# Minibinder design review: an Acetobacteraceae glyoxalase-like domain-containing protein

Target sequence: MAEIDHIVIGARSLAEGAAYVAQHLGVTAGPGGAHPGFGTHNLLLGLGPACYLEVIALDPAQPDPPHPRLFDLDAPATALRLEAGPTLITWVARTPVLEAVIARLGPRGGEIRPMRRGDLAWRMAFPPAGQAMEGLIPALIQWDGEGAAARLPDSGVRLLRLEGEHPDADAARAGLAERGLEEALSIRRSPHARLVARLRRADGTEVTLSSG

Starting binder: NNLSDEEYEELVDEMFERLGDVFDGLNEEQKEAMKEFMRQFVKQFIAFSDVSEESFDEPAELLREIFEELLKQ

A model of the two together, with the target as the first chain:
């Protein structure tokens, strides 16, 4: 069964993203690492034993890759949004059967890419351009063994739920359902596309992060 | 990542020295809070990398950038 693996905050720089997380959640995200060849790097914040938050930004230490950066961070529309500050941009779902899901989806599932950081290893597939529905349709990840969440210190912050809004709510629900995610993200029809994360801070207060 | 307690403290001390000018003007309570964040930062960096004797230039620069941004608040 596919589950929420993590939520993704886009930022122009990791420092700006760290300040955003501190301001809204009362904790500071720590280092993740570079994504060599993909032109990005990240910070990570644990949200319990099986979930985390990723801050991702363009990595100025890497050369420009010959392809779009992860999560389309360098797409003009995304870059414009990030000028106003860091923001929730998408989420990632975990599946134990990534190859089977992608085979069933065919071209709509994207390509499976192996990734590694230290002794962590995983595979990911990103929805192709036009299939992501403003971040409501997640990338899929399958860990080879222990995932990143298990290594992160407990921040005391928890993700309570994800919610989505979209003018074509039926298409968004279908995209989630064909990935086995119909229960992970509820979608309602709305004039505007939006991803909404409801979190609880360590002190028990609730906070909302959204894509718009 | 198999760092002895002594190796870990040397890394923390090295990071603290690289960031020393960031601490200028901070009171003792603020310095202790930033030192504790720095310790957690180093601990997490070790958890996600193949660190045994690697350069800390990139993580030290990132940590400086984070501190400078946080101090603007």
């Amino acid at each position: 069964m596919a589950e929420i693996d993590h939520i993704v905050i886009g930022a122009r720089s990791l420092a700006e993203g760290a300040a955003y997380v501190a301001q809204h959640l009362g904790v500071t995200a720590g280092p993740g690492g570079a994504h060599p060849g993909f032109g990005t790097h990240n910070l990570l914040l644990g949200l319990g034993p099986a979930c985390y938050l990723e801050v991702i930004a363009l990595d100025p230490a890497q050369p420009d890759p010959p392809h779009p950066r992860l999560f389309d961070l360098d797409a003009p529309a995304t870059a414009l949004r990030l000028e106003a500050g860091p923001t929730l941009i998408t989420w990632v779902a975990r599946t134990p059967v990534l190859e089977a899901v992608i085979a069933r989806l065919g071209p709509r599932g994207g390509e499976i890419r192996p990734m590694r950081r230290g002794d962590l290893a995983w595979r990911m597939a990103f929805p192709p351009a036009g299939q992501a529905m403003e971040g409501l349709i997640p990338a899929l990840i399958q860990w080879d063994g222990e995932g990143a969440a298990a290594r992160l210190p407990d921040s005391g912050v928890r993700l309570l739920r994800l919610e989505g809004e979209h003018p074509d709510a039926d298409a968004a629900r279908a995209g989630l359902a064909e990935r086995g995610l119909e229960e992970a993200l509820s979608i309602r029809r709305s004039p505007h596309a939006r991803l909404v994360a409801r979190l609880r801070r360590a002190d028990g207060t609730e906070v909302t992060l959204s894509s718009g | 990542n198999n760092l002895s307690d002594e190796e870990y403290e040397e890394l923390v001390d090295e990071m603290f020295e690289r960031l020393g000018d960031v601490f200028d003007g901070l009171n003792e309570e603020q310095k202790e809070a930033m030192k504790e964040f720095m310790r957690q930062f180093v601990k997490q960096f070790i958890a996600f990398s193949d660190v045994s004797e690697e350069s800390f230039d990139e993580p030290a620069e990132l940590l400086r950038e984070i501190f400078e941004e946080l101090l603007k608040q």

All structures and binding outcomes here are predictions from computer-modelled interfaces, not measurements.

## Candidate 1: F37W+Q44M+F45Y+I66L

With F37W+Q44M+F45Y+I66L, predicted binding comes out far weaker than for the starting design, which remains the incumbent. Binder Gln44 originally hydrogen-bonds to the backbone of target Gly30, Pro31 and Leu44, a network methionine cannot reproduce. Binder Phe37 rests on target Thr28, Phe45 grazes target Pro31, and Ile66 meets target Ala15, Ala18 and Leu43. The mutant cannot be placed reliably, so its contacts offer no explanation.

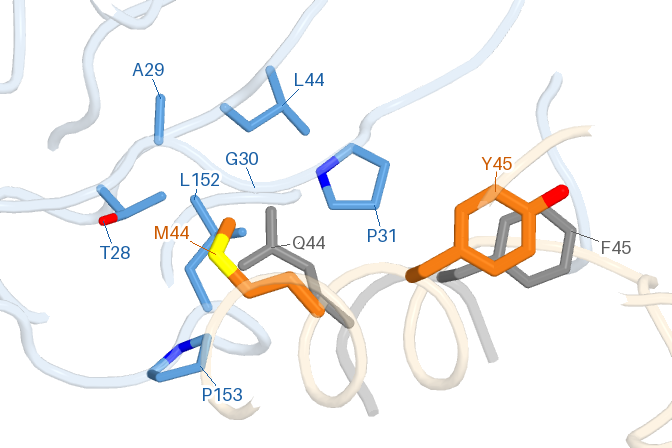
Q44M and F45Y near target Gly30, Pro31 and Leu44, with old side chains gray, new ones orange and target residues blue. In every panel, a dashed line is a polar contact in that particular model; the text goes by what most predictions agree on, which may be fewer bonds.

## Candidate 2: F37Y+Q44M+E69R+Q73Y

With F37Y+Q44M+E69R+Q73Y, the predicted affinity falls. Binder Met44 lies against target Gly30, Leu152 and Pro153 but gives up glutamine's backbone hydrogen bonds, and binder Ala47 loses its bond to target Arg151. These losses plausibly explain the decline, since the binder's Tyr37 and Arg69 keep their predecessors' partners and Tyr73 finds no steady one.

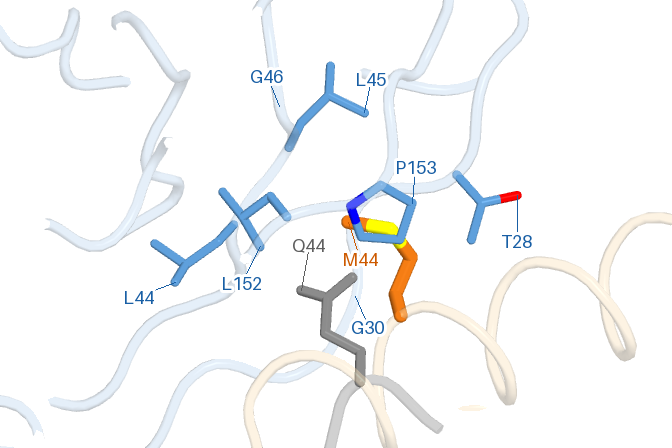
Q44M beside target Gly30, Leu152 and Pro153.

## Candidate 3: F37L+Q44T+F48M+L62Q

Binding after F37L+Q44T+F48M+L62Q is predicted to be stronger, and this candidate becomes the incumbent. Binder Leu37 reaches target Val27 as well as Thr28. The binder's unchanged Gln40 now touches target Val27 and hydrogen-bonds to the Thr28 backbone, while its Phe41 gains target Gly30.

The other mutations shed contacts. Thr44 stays on target Gly30 and Pro31 without the old hydrogen bonds, Met48 covers less than phenylalanine but keeps target Arg151 and Leu152, and Gln62 only grazes target Leu14. A closer fit along the target's Val27–Pro31 stretch may outweigh these losses, though no single mutation can be credited.

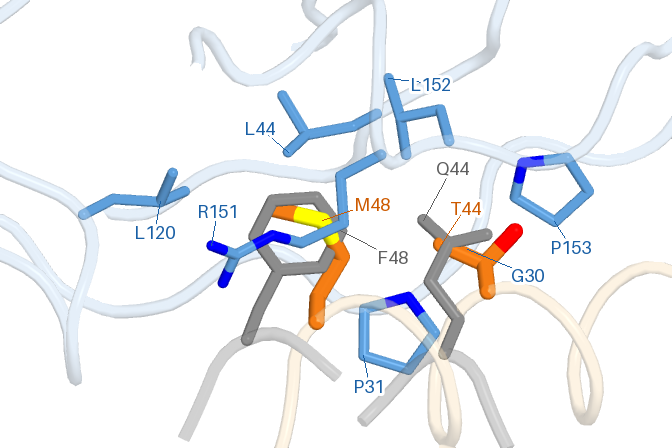
F48M and Q44T among target Gly30, Pro31, Arg151 and Leu152.

## Candidate 4: L37T+Q40T+Q62M+I66M

The L37T+Q40T+Q62M+I66M mutant is expected to bind much less avidly than the incumbent. Both new threonines lose target Val27, and binder position 40 loses its hydrogen bond to target Thr28, probably because threonine is too short. Binder Met66 keeps target Ala18 but drops Ala15. The added packing of Met62 against target Leu14 and Pro31 does not make up the difference.

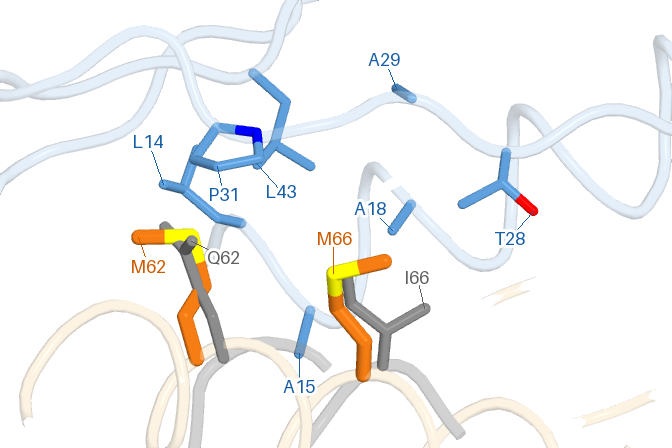
I66M and Q62M near target Leu14, Ala15, Ala18 and Pro31.

## Candidate 5: K43A+L70I

In the K43A+L70I variant, predicted recognition of the target is better, and both mutations carry forward. The contacts do not show why: binder position 43 still meets target Pro153, and position 70 still meets target Ala19 and Ala22. Removing a flexible, charged side chain beside a proline could help, as could reshaping the aliphatic contact with the two alanines.

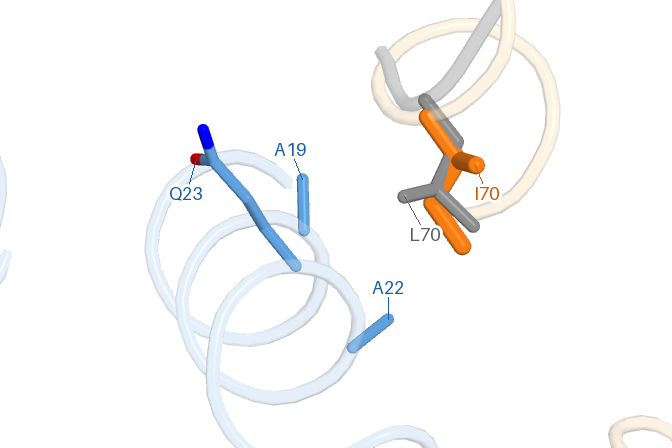
L70I facing target Ala19, Ala22 and Gln23.

## Candidate 6: E10A+L19N+S49H

With E10A+L19N+S49H, computed binding comes out about equal to that of the incumbent, which is retained. Binder positions 10 and 19, in the first helix, make no lasting target contact before or after. Unlike serine, His49 in the binder's loop touches target Pro31 and hydrogen-bonds to the backbone of Pro31 and Gly32. Those bonds may only repay the cost of displacing water.

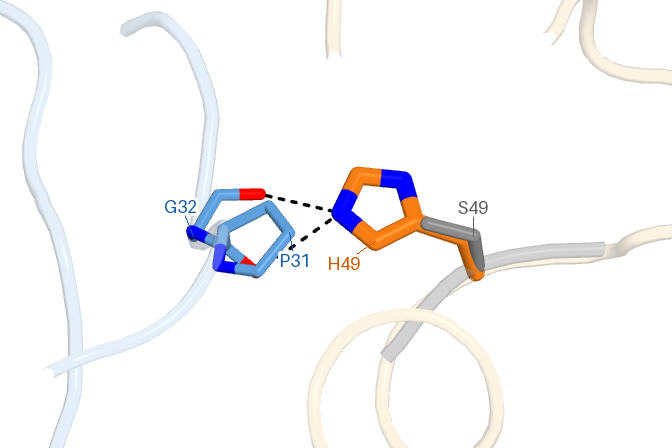
S49H beside target Pro31 and Gly32.

## Candidate 7: P59A+E69A+K72A

With P59A+E69A+K72A, the modelled affinity rises, and all three alanines join the incumbent. Binder Glu69 sits close to the like-charged target Glu16. Ala69 removes that pairing and keeps only target Ala15, while binder Gln73 settles against target Ala19 and Gln23. Relief of repulsion is a reasonable explanation, but it is not isolated: the alanines at 59 and 72, neither in steady target contact, may also stabilize the binder's third helix.

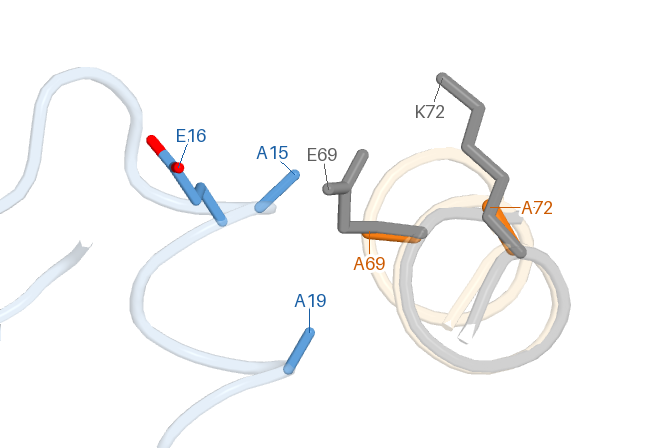
E69A and K72A with target Ala15, Glu16 and Ala19.

## Candidate 8: L37N+M48R+I70F

Binding after L37N+M48R+I70F is predicted to be much weaker. The polar Asn37 only skims target Val27 and Thr28, where leucine sits firmly, and binder Gln40 loses its packing and hydrogen bond there too. Arg48 leaves target Arg151 and Leu152 for Pro31, possibly because the two arginines repel. The larger Phe70 adds target Gln23, but binder Gln73 loses target Ala19.

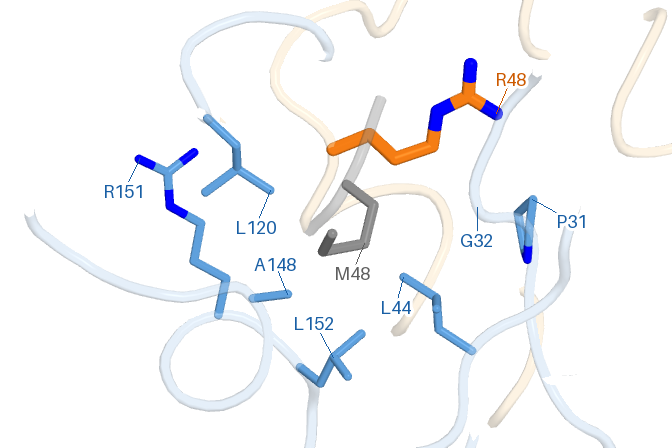
M48R with target Pro31, Arg151 and Leu152.

## Candidate 9: A43L+F45L+I66L

The A43L+F45L+I66L mutant is expected to bind far less avidly than the incumbent, a result the contacts do not explain. Binder Leu43 keeps target Pro153, Leu45 keeps target Pro31, and Leu66 extends from target Ala18 to Ala15 and Leu43. The binder may depend on the ring of Phe45 or the branching of Ile66 for its own helix packing.

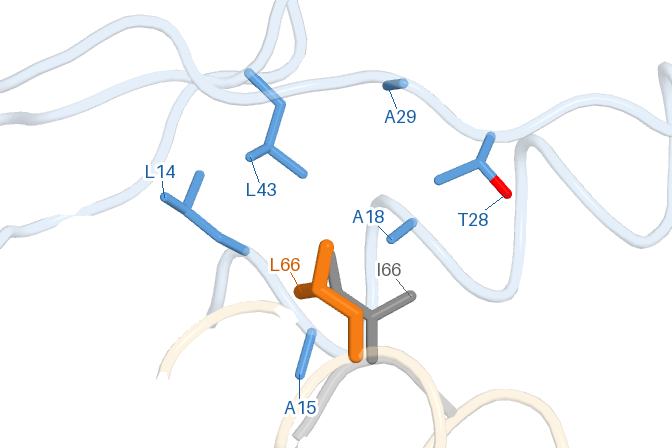
I66L near target Ala15, Ala18 and Leu43.

## Candidate 10: L37Y+F41E+I70H

In the L37Y+F41E+I70H variant, predicted recognition is far poorer, and no dependable bound arrangement emerges. Three nonpolar binder contacts change together: Leu37 on target Val27 and Thr28, Phe41 on target Gly30 and Pro31, and Ile70 on target Ala19 and Ala22. Burying a glutamate against glycine and proline is likely costly, though the other mutations may contribute.

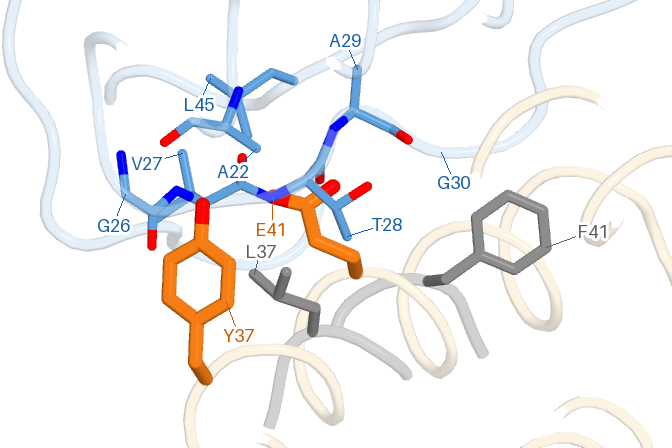
F41E and L37Y, laid onto the incumbent's pose, near target Val27, Thr28 and Gly30.

## Candidate 11: T44R+M48I

With T44R+M48I, modelled binding comes out far weaker than for the incumbent. Binder Arg44 gains a hydrogen bond to the target Thr28 backbone and reaches target Leu45 and Pro153, but leaves Pro31. Ile48 keeps target Leu152 without Arg151, and binder Ala43 loses target Pro153. Arginine may be too bulky for the space threonine fills, and isoleucine may lack methionine's reach.

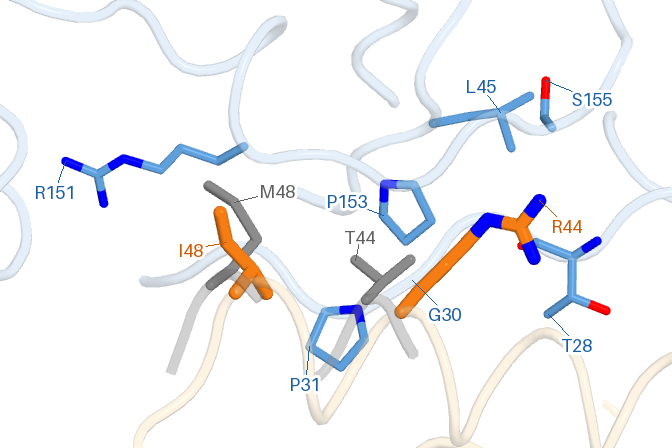
T44R and M48I among target Thr28, Gly30, Arg151 and Pro153.

## Candidate 12: F41Q+A43K+A47I+I66V

With F41Q+A43K+A47I+I66V, the predicted affinity falls sharply. Binder Gln41 trades contact with target Gly30 for a hydrogen bond to the Thr28 backbone. Meanwhile binder Leu37 comes off target Val27 and Thr28, and Gln40 also loses that valine. This looser packing seems the likeliest cause, as Lys43 keeps target Pro153, Val66 keeps target Ala18, and Ile47 makes fuller contact with target Arg151.

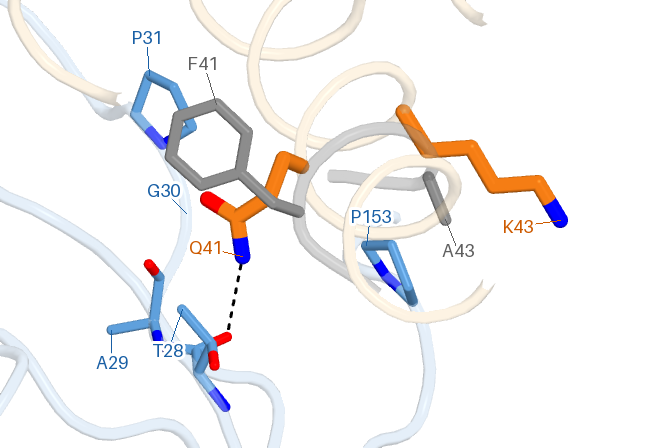
F41Q and A43K near target Thr28, Pro31 and Pro153.

## Candidate 13: Q62E+E65D

Binding after Q62E+E65D is computed to be about the same, so the incumbent stays. Binder Glu62 rests against target Leu43, which glutamine only brushes, and position 65 remains in marginal contact with target Ala15. Both positions appear peripheral enough to accept these acidic side chains.

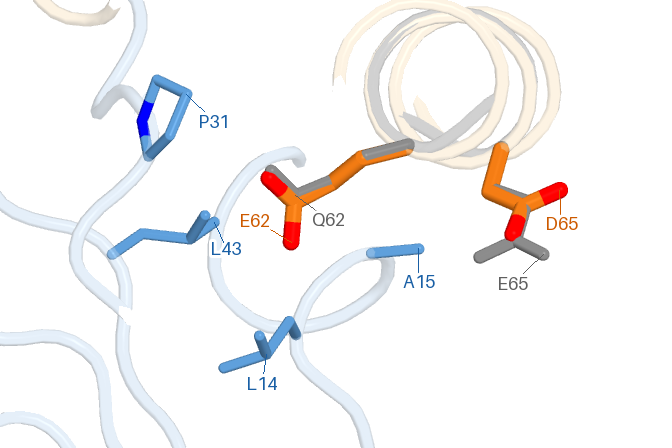
Q62E and E65D near target Leu14, Ala15 and Leu43.

## Candidate 14: A43L+A69V

The A43L+A69V mutant is expected to bind about as avidly as the incumbent and is not adopted. Binder Leu43 keeps target Pro153. Val69 adds target Ala19 to Ala15, while binder Gln73 loses target Ala19 and Gln23, perhaps an even trade. The tolerance of A43L here points toward F45L, I66L or both as the problem in candidate 9.

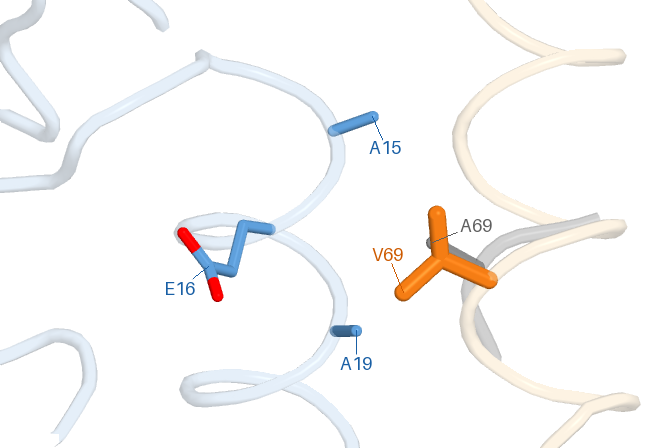
A69V facing target Ala15, Glu16 and Ala19.

## Candidate 15: F41M+Q73M

In the F41M+Q73M variant, predicted recognition is essentially intact, and the incumbent stands. Binder Met41 keeps target Gly30 and exchanges Pro31 for Thr28, while Met73 inherits glutamine's contacts with target Ala19 and Gln23. Nearby shifts may offset one another: binder Met48 gains target Leu44 and Leu120 but loses Arg151, and binder Leu63 picks up target Pro31 as Thr44 releases it.

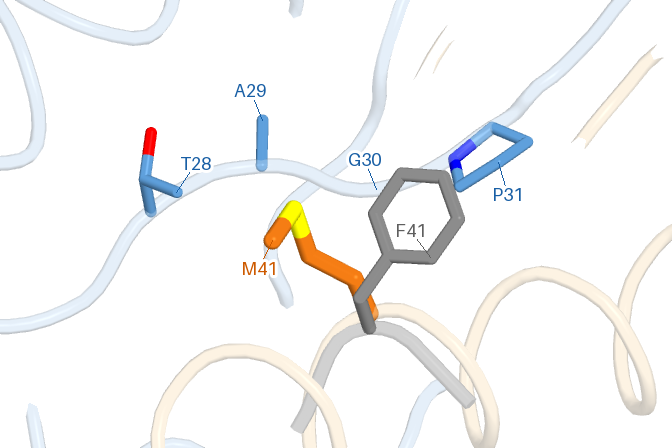
F41M beside target Thr28, Gly30 and Pro31.

## Candidate 16: F41N+Q73M

With F41N+Q73M, predicted binding comes out weaker than for the incumbent. Binder Asn41 holds only target Gly30, and Gln40 loses both target Val27 and its hydrogen bond to Thr28. Met73 keeps the same partners. Because this sequence differs from candidate 15 only at position 41, the gap between them belongs to that residue, suggesting that a large nonpolar side chain there supports the neighboring contacts.

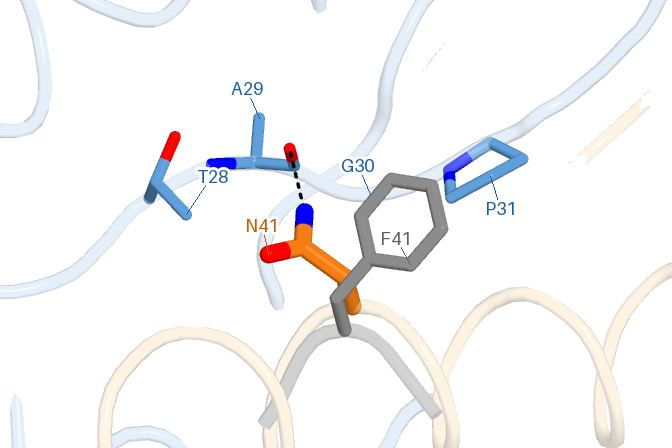
F41N beside target Thr28, Gly30 and Pro31.

## The resulting design

The best design is candidate 7, which carries F37L+K43A+Q44T+F48M+P59A+L62Q+E69A+L70I+K72A and is predicted to bind far more strongly than the starting binder, with a confidently modelled interface.

Final sequence: NNLSDEEYEELVDEMFERLGDVFDGLNEEQKEAMKELMRQFVATFIAMSDVSEESFDEAAEQLREIFEAILAQ

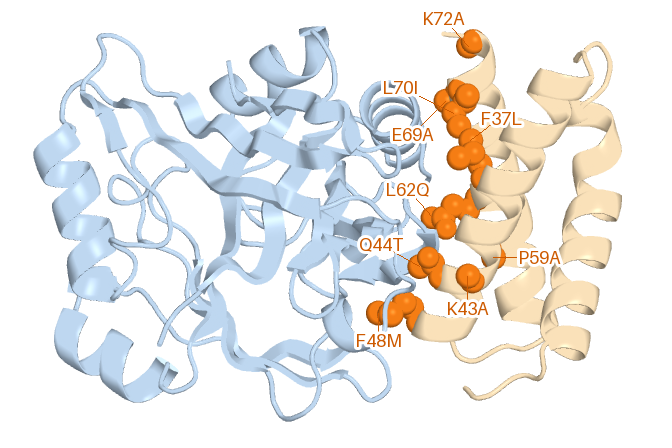
The whole final complex, with the target pale blue, the binder pale orange and side chains that differ from the start as orange spheres.

## What this target wants from a binder

The predictions favor close, mostly nonpolar packing of the binder's second helix along target Val27–Pro31. They prefer leucine at 37, glutamine at 40 to reach the target Thr28 backbone, and phenylalanine or methionine at 41. A compact Thr44 and an aromatic Phe45 cover target Pro31. On the target's Arg151–Pro153 patch, the favored binder residues are a flexible, uncharged Met48 and alanine at 43, where leucine is also tolerated.

The binder's third helix faces target Ala15, Ala18, Ala19 and Ala22. Here the predictions favor isoleucine at 66 and 70, and a small, uncharged residue at 69, near target Glu16. Binder position 62 accepts glutamine or glutamate, and 73 accepts glutamine or methionine.

The predictions argue against polar residues at binder position 41, short polar or aromatic residues at 37, arginine at 44 or 48, and replacing Ile66. Only position 41 has an isolated comparison, so the other preferences are inferred from mutations made together. Extra hydrogen bonds are no guarantee of stronger predicted binding: the candidates that add them at 41 or 44 while losing nearby packing fare much worse.